User: The target is ATP synthase F0F1 subunit epsilon: MKIKIVTPYKIVEFNNAKLIVFKTVEGEMGVLDKRAPIITKLAISDVRIQTEEGEEKLKVIDGFLHCDGNSNVVILTEEVGKPEEFDPHKFRKEE

The starting minibinder is: SEHYSYEEVMEALLSILRAVYEIVKNAGDDLADIFEDLDLDNPDPESVNRFFARFFGLSDEEQIRFVRLFRRILERQ

A model of the two together, with the target as the first chain:
Amino acid sequence: MKIKIVTPYKIVEFNNAKLIVFKTVEGEMGVLDKRAPIITKLAISDVRIQTEEGEEKLKVIDGFLHCDGNSNVVILTEEVGKPEEFDPHKFRKEE
Amino acid sequence: SEHYSYEEVMEALLSILRAVYEIVKNAGDDLADIFEDLDLDNPDPESVNRFFARFFGLSDEEQIRFVRLFRRILERQ
């Protein structure tokens, strides 16, 4: 499963993900490879991505997640980063 | 209800995509091309999948530029 997280500043990619777990405005949700297509709105939340190398933990700031059901996931979000290195409320529109 | 249905999420997304499309179309921006297969008036899941397939074909710079426009419209909400 390929995951692409696009922000106004950068792109973060995972090319061999097995699972992504995230929080929507409706609750926590997981996407496995070869699932039915989904589109959902993200809350400010921790995102967990499981790869062959282990689990990656990220935080995203609002946005949308689209899964096409064919191993492609895109997240459109304001910011992405590691939870321990990022404080979401320091996250603001500048520049 | 407190929960967004699939249809409500789709409507919210397409409202933003319509606004982005108007900006890029009026500016003569070639980002408008990714909307070619999207029915903004009567959207369906396959139409949205085709839109994102075209989005994946964009360069990184074009994808970032798209999300900057997306953000601007969200800020006006």

Where does it sit?

Reply: It covers the target's strands and neighboring loops. Binder helix 1 lies against target I39 and F64, helix 3 against target V6, H66, V74 and L76, and helix 4 along target K4, P8, I11 and E78. These complexes are modeled, and every binding outcome is a prediction rather than a measurement.

User: With the starting binder as the template, should the Y4L, L13V, I64A variant bind worse?

Reply: Yes, it is predicted to be far worse. In the template, Y4 touches target V25 and E26, L13 meets target I39 and F64, and I64 rests on target P8, K10 and I11. The variant cannot be placed reliably. Smaller side chains may leave gaps, but no single mutation can be blamed.

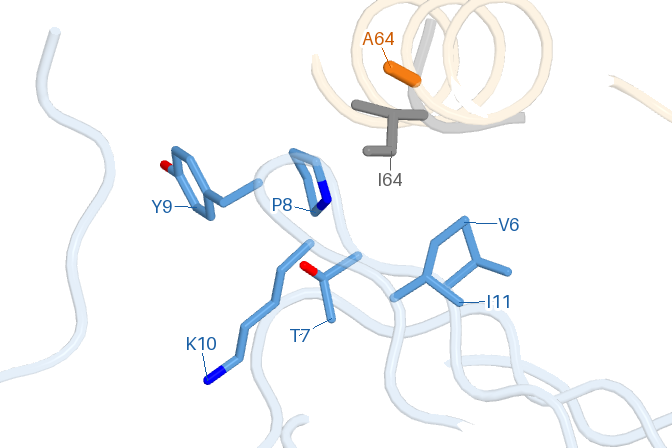
I64A overlaid on the template's pose, with the old side chain gray, the new one orange, and target residues, including P8 and I11, blue. Here and below, any dashes link polar atoms that lie close in one sampled model; the text follows the consensus of the predictions, so the two can differ.

User: Would one anticipate weaker binding with A12G and Q63R?

Reply: Yes, much weaker binding is predicted. Binder A12 grazes target F64, while Q63 hydrogen-bonds to target K4 and touches target I11. No dependable arrangement emerges for the variant. Glycine may loosen helix 1, and arginine may repel the target lysine.

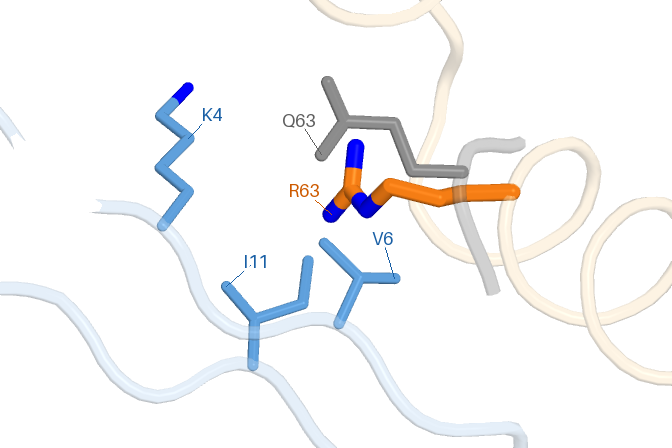
Q63R beside target K4, V6 and I11.

User: How does binding shift with F55W, D60G and E75T?

Reply: The prediction shifts sharply downward. Binder W55 keeps target V6 and L76 and adds target V74, but G60 loses the salt bridge to target K4 and only brushes target I11. Position 75 makes no lasting contact either way. Tryptophan's bulk or glycine's flexibility could be responsible.

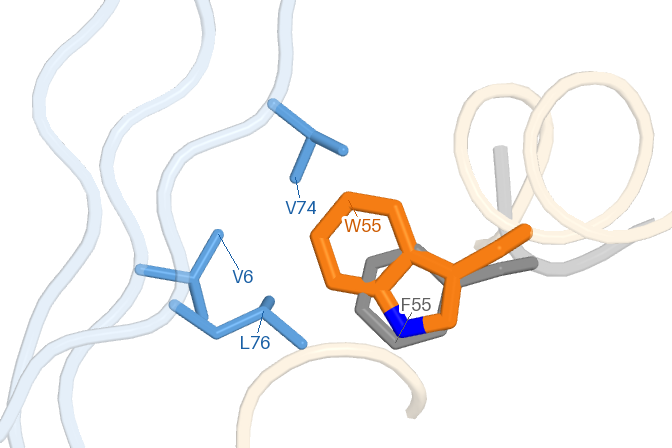
F55W against target V6, V74 and L76.

User: Does the binder do better with E2P, Y4L and A12L?

Reply: Yes, predicted binding improves, and this becomes the template. In the opening loop, L4 trades target V25 and E26 for target K41, while position 2 stays off the interface. L12 packs against target K41 and F64, where alanine hardly reached, and binder F52 gains target L76. Fuller nonpolar packing may help, though no mutation is isolated.

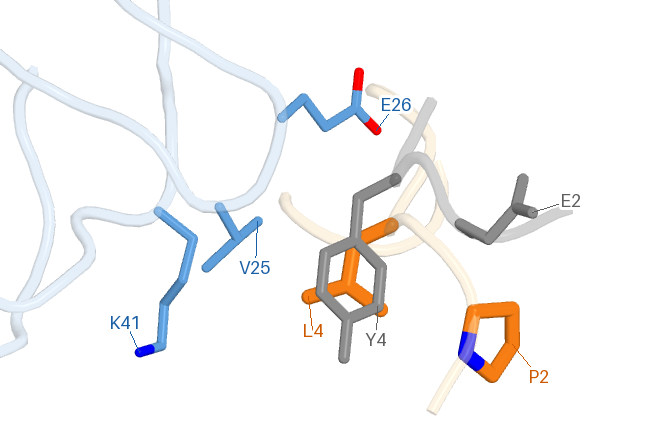
Y4L and E2P, with target V25, E26 and K41.

User: Should L4H, D60W and R68L bind worse than this template?

Reply: Yes, far worse in the prediction, with no trustworthy placement. The template's L4 meets target K41, D60 pairs with target K4, and R68 hydrogen-bonds to the backbone of target P8. Tryptophan and leucine cannot reproduce those polar links, which may contribute.

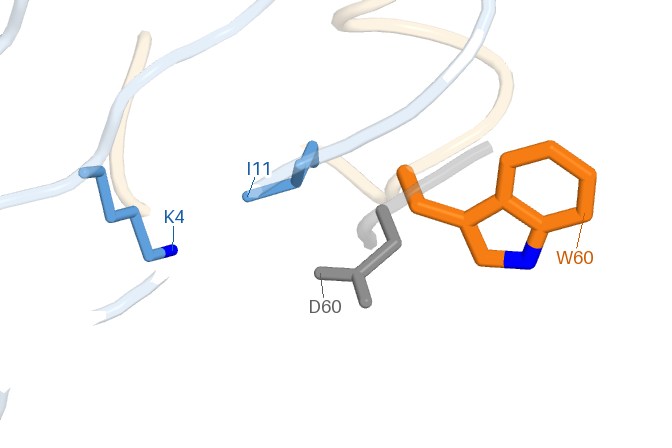
D60W near target K4 and I11.

User: Would you expect N42E and D60E to weaken binding?

Reply: No, comparable binding is expected, and the template stays. Binder E60 still touches target I11, but loses the bridge to target K4 and sits near the like-charged target E13. Loop position 42 remains out of contact. That salt bridge therefore seems dispensable here.

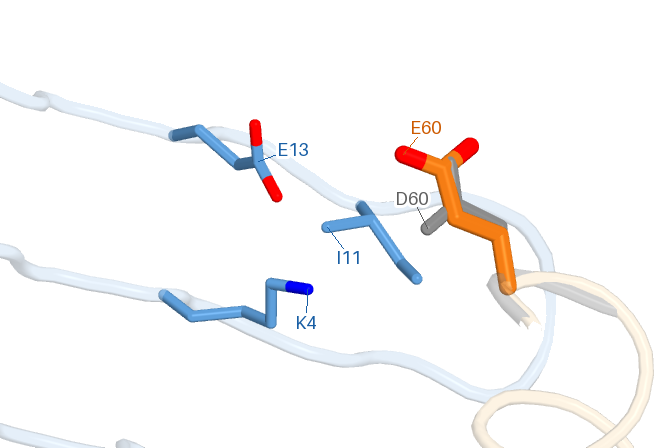
D60E with target K4, I11 and E13.

User: Which way, if any, do H3T, V48S and D60L move binding?

Reply: Steeply downward, by prediction. In the template, H3 leans on target E26, V48 skims target H66, and D60 meets target K4 and I11. The variant has no reliable pose to explain the drop, though it again removes the acid at position 60.

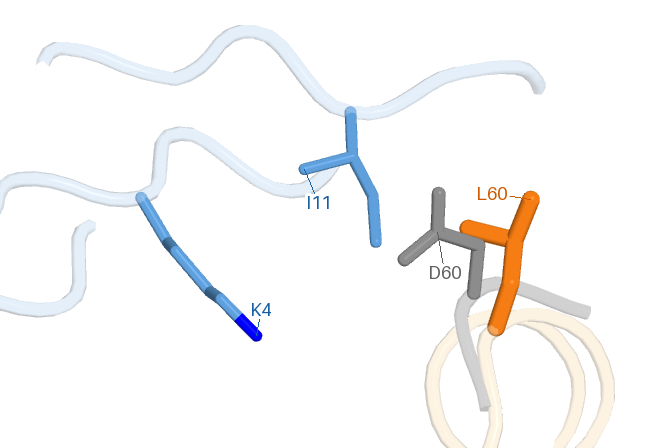
D60L beside target K4 and I11.

User: Is binding better with R71V and L74M?

Reply: Yes, it is predicted to be better, making this the template. On helix 4, V71 still packs against target P8 and E78, giving up arginine's hydrogen bond to target Y9 and salt bridge to target E78. M74 reaches target D62, G63 and F64, where leucine had no steady contact. Its longer, flexible side chain plausibly extends the nonpolar interface, although either mutation could supply the gain.

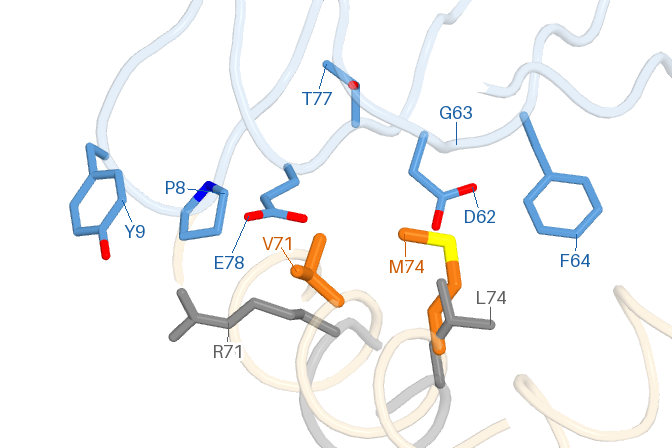
R71V and L74M, with target P8, D62, F64 and E78.

User: Should V9T, V24A and E75R make binding worse?

Reply: No, it is computed to be about the same, so the template stands. Binder T9, shaped much like valine, retains target I39, T40, K41 and F64. Position 24 is off the interface. R75 turns a like-charge approach to target E78 into a salt bridge, without evident net benefit.

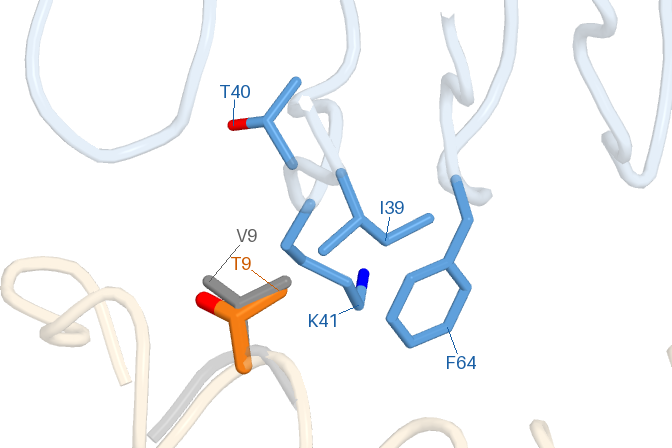
V9T against target I39, T40, K41 and F64.

User: Would one anticipate a loss with L13Q, R68M and M74K?

Reply: Yes, a large predicted loss. Binder Q13 keeps target F64 but loses target I39, and M68 loses the hydrogen bond to target P8. K74 forms a salt bridge with target D62 and still meets target F64, but leaves target G63. Polar groups around that phenylalanine may be costly, as may the missing hydrogen bond.

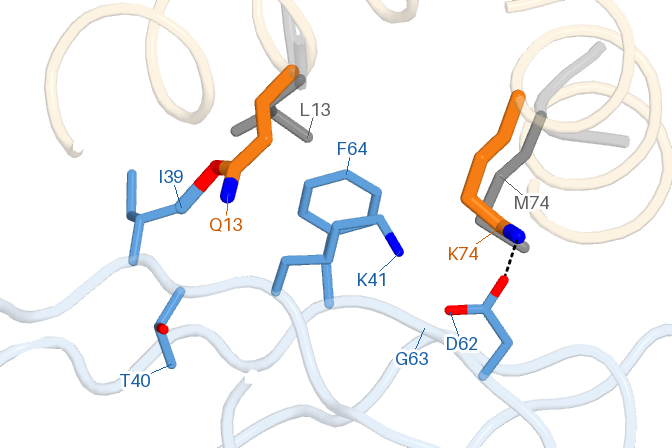
M74K and L13Q, with target I39, D62 and F64.

User: How does binding change with N49T and V67A?

Reply: The prediction hardly moves, and the template is kept. Binder T49 preserves the hydrogen bond to target H66, but loses contact with target P37 and the bond to target D68's backbone. A67 touches target V6, T7 and P8 as valine does, suggesting a small side chain suffices.

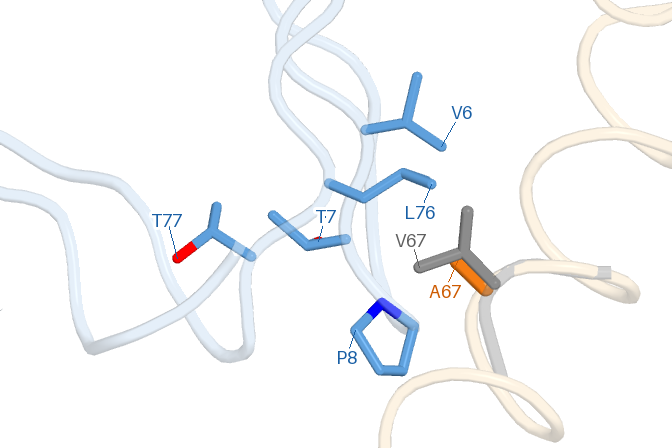
V67A beside target V6, T7 and P8.

User: Do D33Y and N49T improve binding?

Reply: No, modeled binding is about the same. Position 33, on helix 2, stays clear of the target. Binder T49 now merely packs against target H66, while H3 gains a hydrogen bond to target E26. The hydrogen bonds of binder N49 appear nonessential.

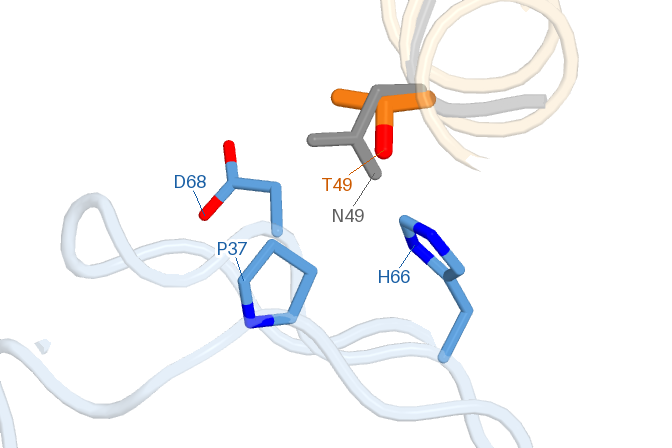
N49T with target P37, H66 and D68.

User: Should the F66V, E75N variant fall behind the template?

Reply: No, it is predicted to be roughly level. Binder V66 gives up a marginal contact with target L76, and N75 hydrogen-bonds to target E78 instead of presenting a like charge. These effects may be minor or may cancel.

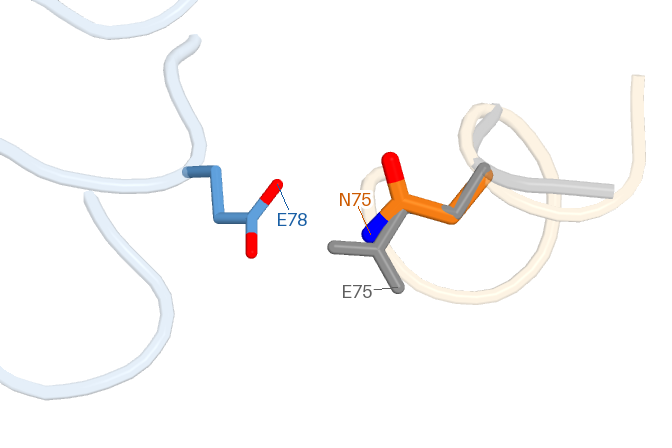
E75N beside target E78.

User: Would you anticipate poorer binding from I16V, L40F and V67A?

Reply: No, similar binding is expected. Shortening binder I16 removes its contact with target F64, loop position 40 remains uninvolved, and A67 again holds target V6, T7 and P8. The I16 contact seems peripheral.

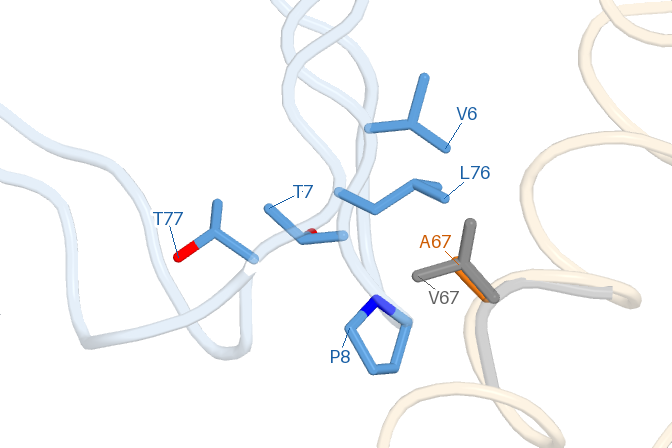
V67A with target V6, T7, P8 and L76.

User: What shift comes with N49Q, F52H and I64V?

Reply: Predicted binding goes down. Binder Q49 keeps only the bond to target D68's backbone. H52 leaves target L76, hydrogen-bonds to target H66 and touches target D68, N72 and V74. V64 retains isoleucine's contacts, target P8 through I11. Since position 49 tolerates lost bonds elsewhere, the more polar ring at 52 is a plausible cause.

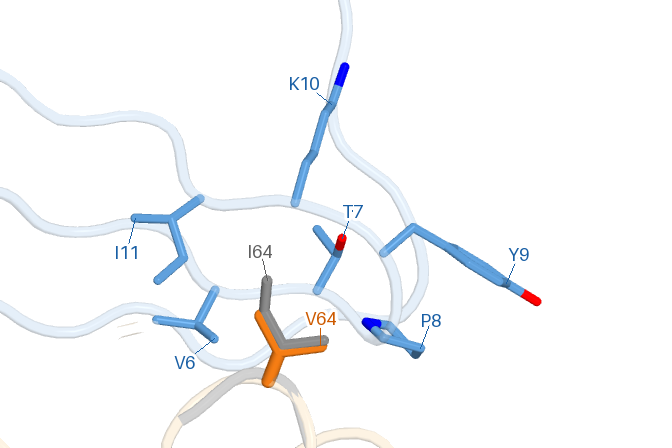
I64V against target P8, Y9, K10 and I11.

User: Does the V9T, L12A, V67A variant bind better?

Reply: No, about the same in the prediction. Binder T9 and A67 preserve their positions' contacts, while A12 keeps target F64 and releases target K41. This cautions against crediting the earlier gain to A12L alone.

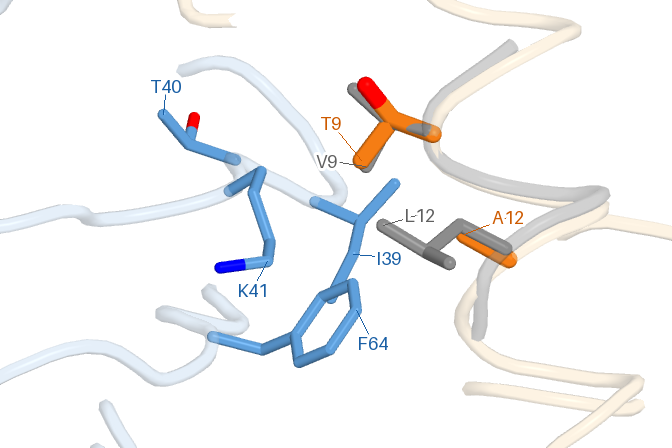
V9T and L12A near target I39, K41 and F64.

User: Should V9W and F70W bind worse?

Reply: Yes, worse binding is predicted. Binder W9 holds target I39, T40 and K41 but loses target F64, while W70 retains target F64 and L76. Binder L12 also loses target K41, and I16 loses target F64, suggesting that the added bulk displaces helix 1.

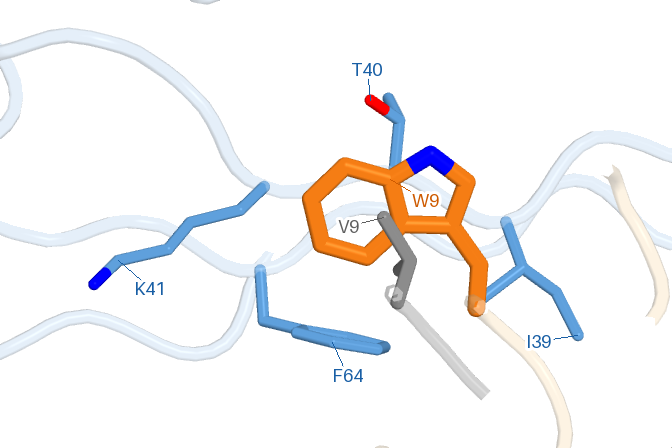
V9W with target I39, T40, K41 and F64.

User: Would one expect Y6K and L12I to bind less well?

Reply: No, computed binding is comparable. Binder K6 drops tyrosine's contact with target I39, while I12 covers target K41 and F64 as leucine does. The ring at position 6 appears optional.

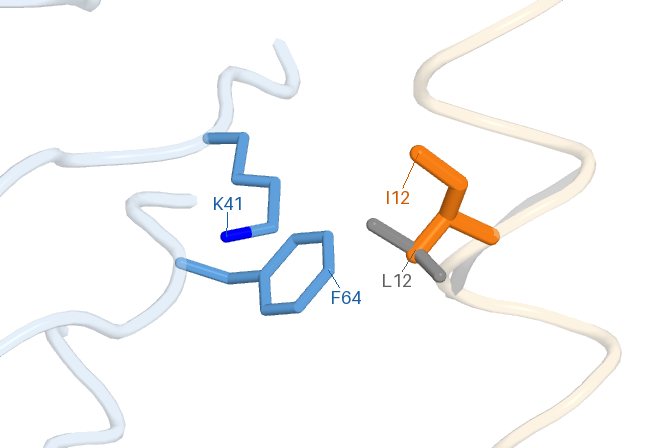
L12I against target K41 and F64.

User: Does binding shift with I34V and E75R?

Reply: No appreciable shift is predicted, and the template remains. Binder position 34 lies outside the interface. R75 again replaces a like-charge approach with a salt bridge to target E78, perhaps gaining little because water competes for both charges.

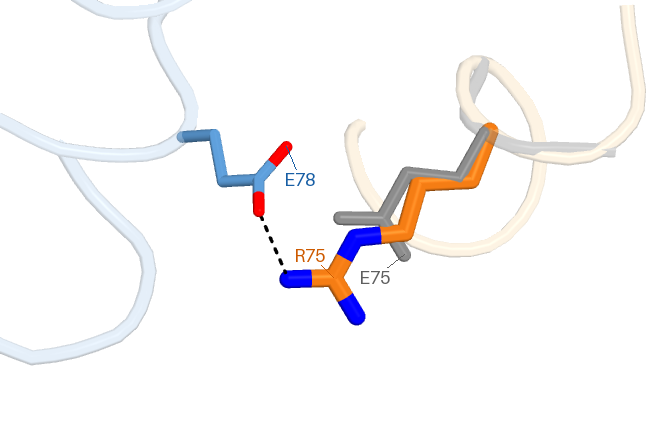
E75R beside target E78.

User: Which design comes out best overall?

Reply: The predictions favor the template carrying E2P, Y4L, A12L, R71V and L74M: SPHLSYEEVMELLLSILRAVYEIVKNAGDDLADIFEDLDLDNPDPESVNRFFARFFGLSDEEQIRFVRLFVRIMERQ

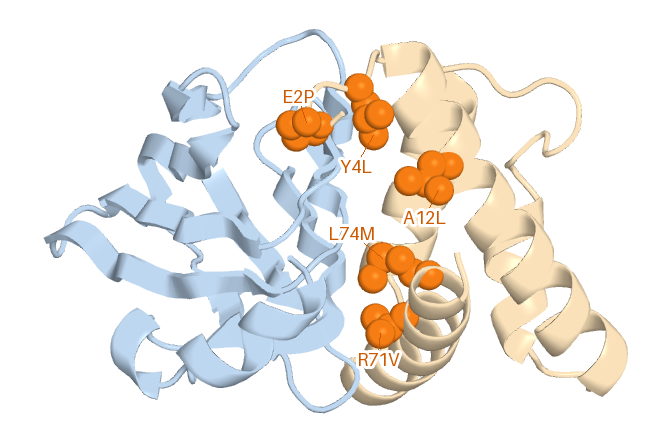
The final complex, with the target pale blue, the binder pale orange, and side chains that differ from the start as orange spheres.

User: What does this target want from a binder?

Reply: The predictions favor well-fitted nonpolar coverage. Binder L4, V9, L12, L13, F70 and M74 cover the patch around target I39, K41 and F64. The rings of binder F52, F55 and F56 lie across the strands bearing target V6, V74 and L76, while binder I64, V67 and V71 surround target P8. Threonine at binder position 9, alanine or isoleucine at 12, and alanine at 67 appear tolerated.

Among polar residues, the predictions favor keeping an acid at binder position 60, Q63 facing target K4, and R68 bonding to the backbone of target P8. Salt bridges to target E78 bring no evident gain. They disfavor polar replacements at binder positions 13, 52 and 74, tryptophan at 9, 55 and 70, and glycine in the contacting helices, although each warning rests on mutations made in combination.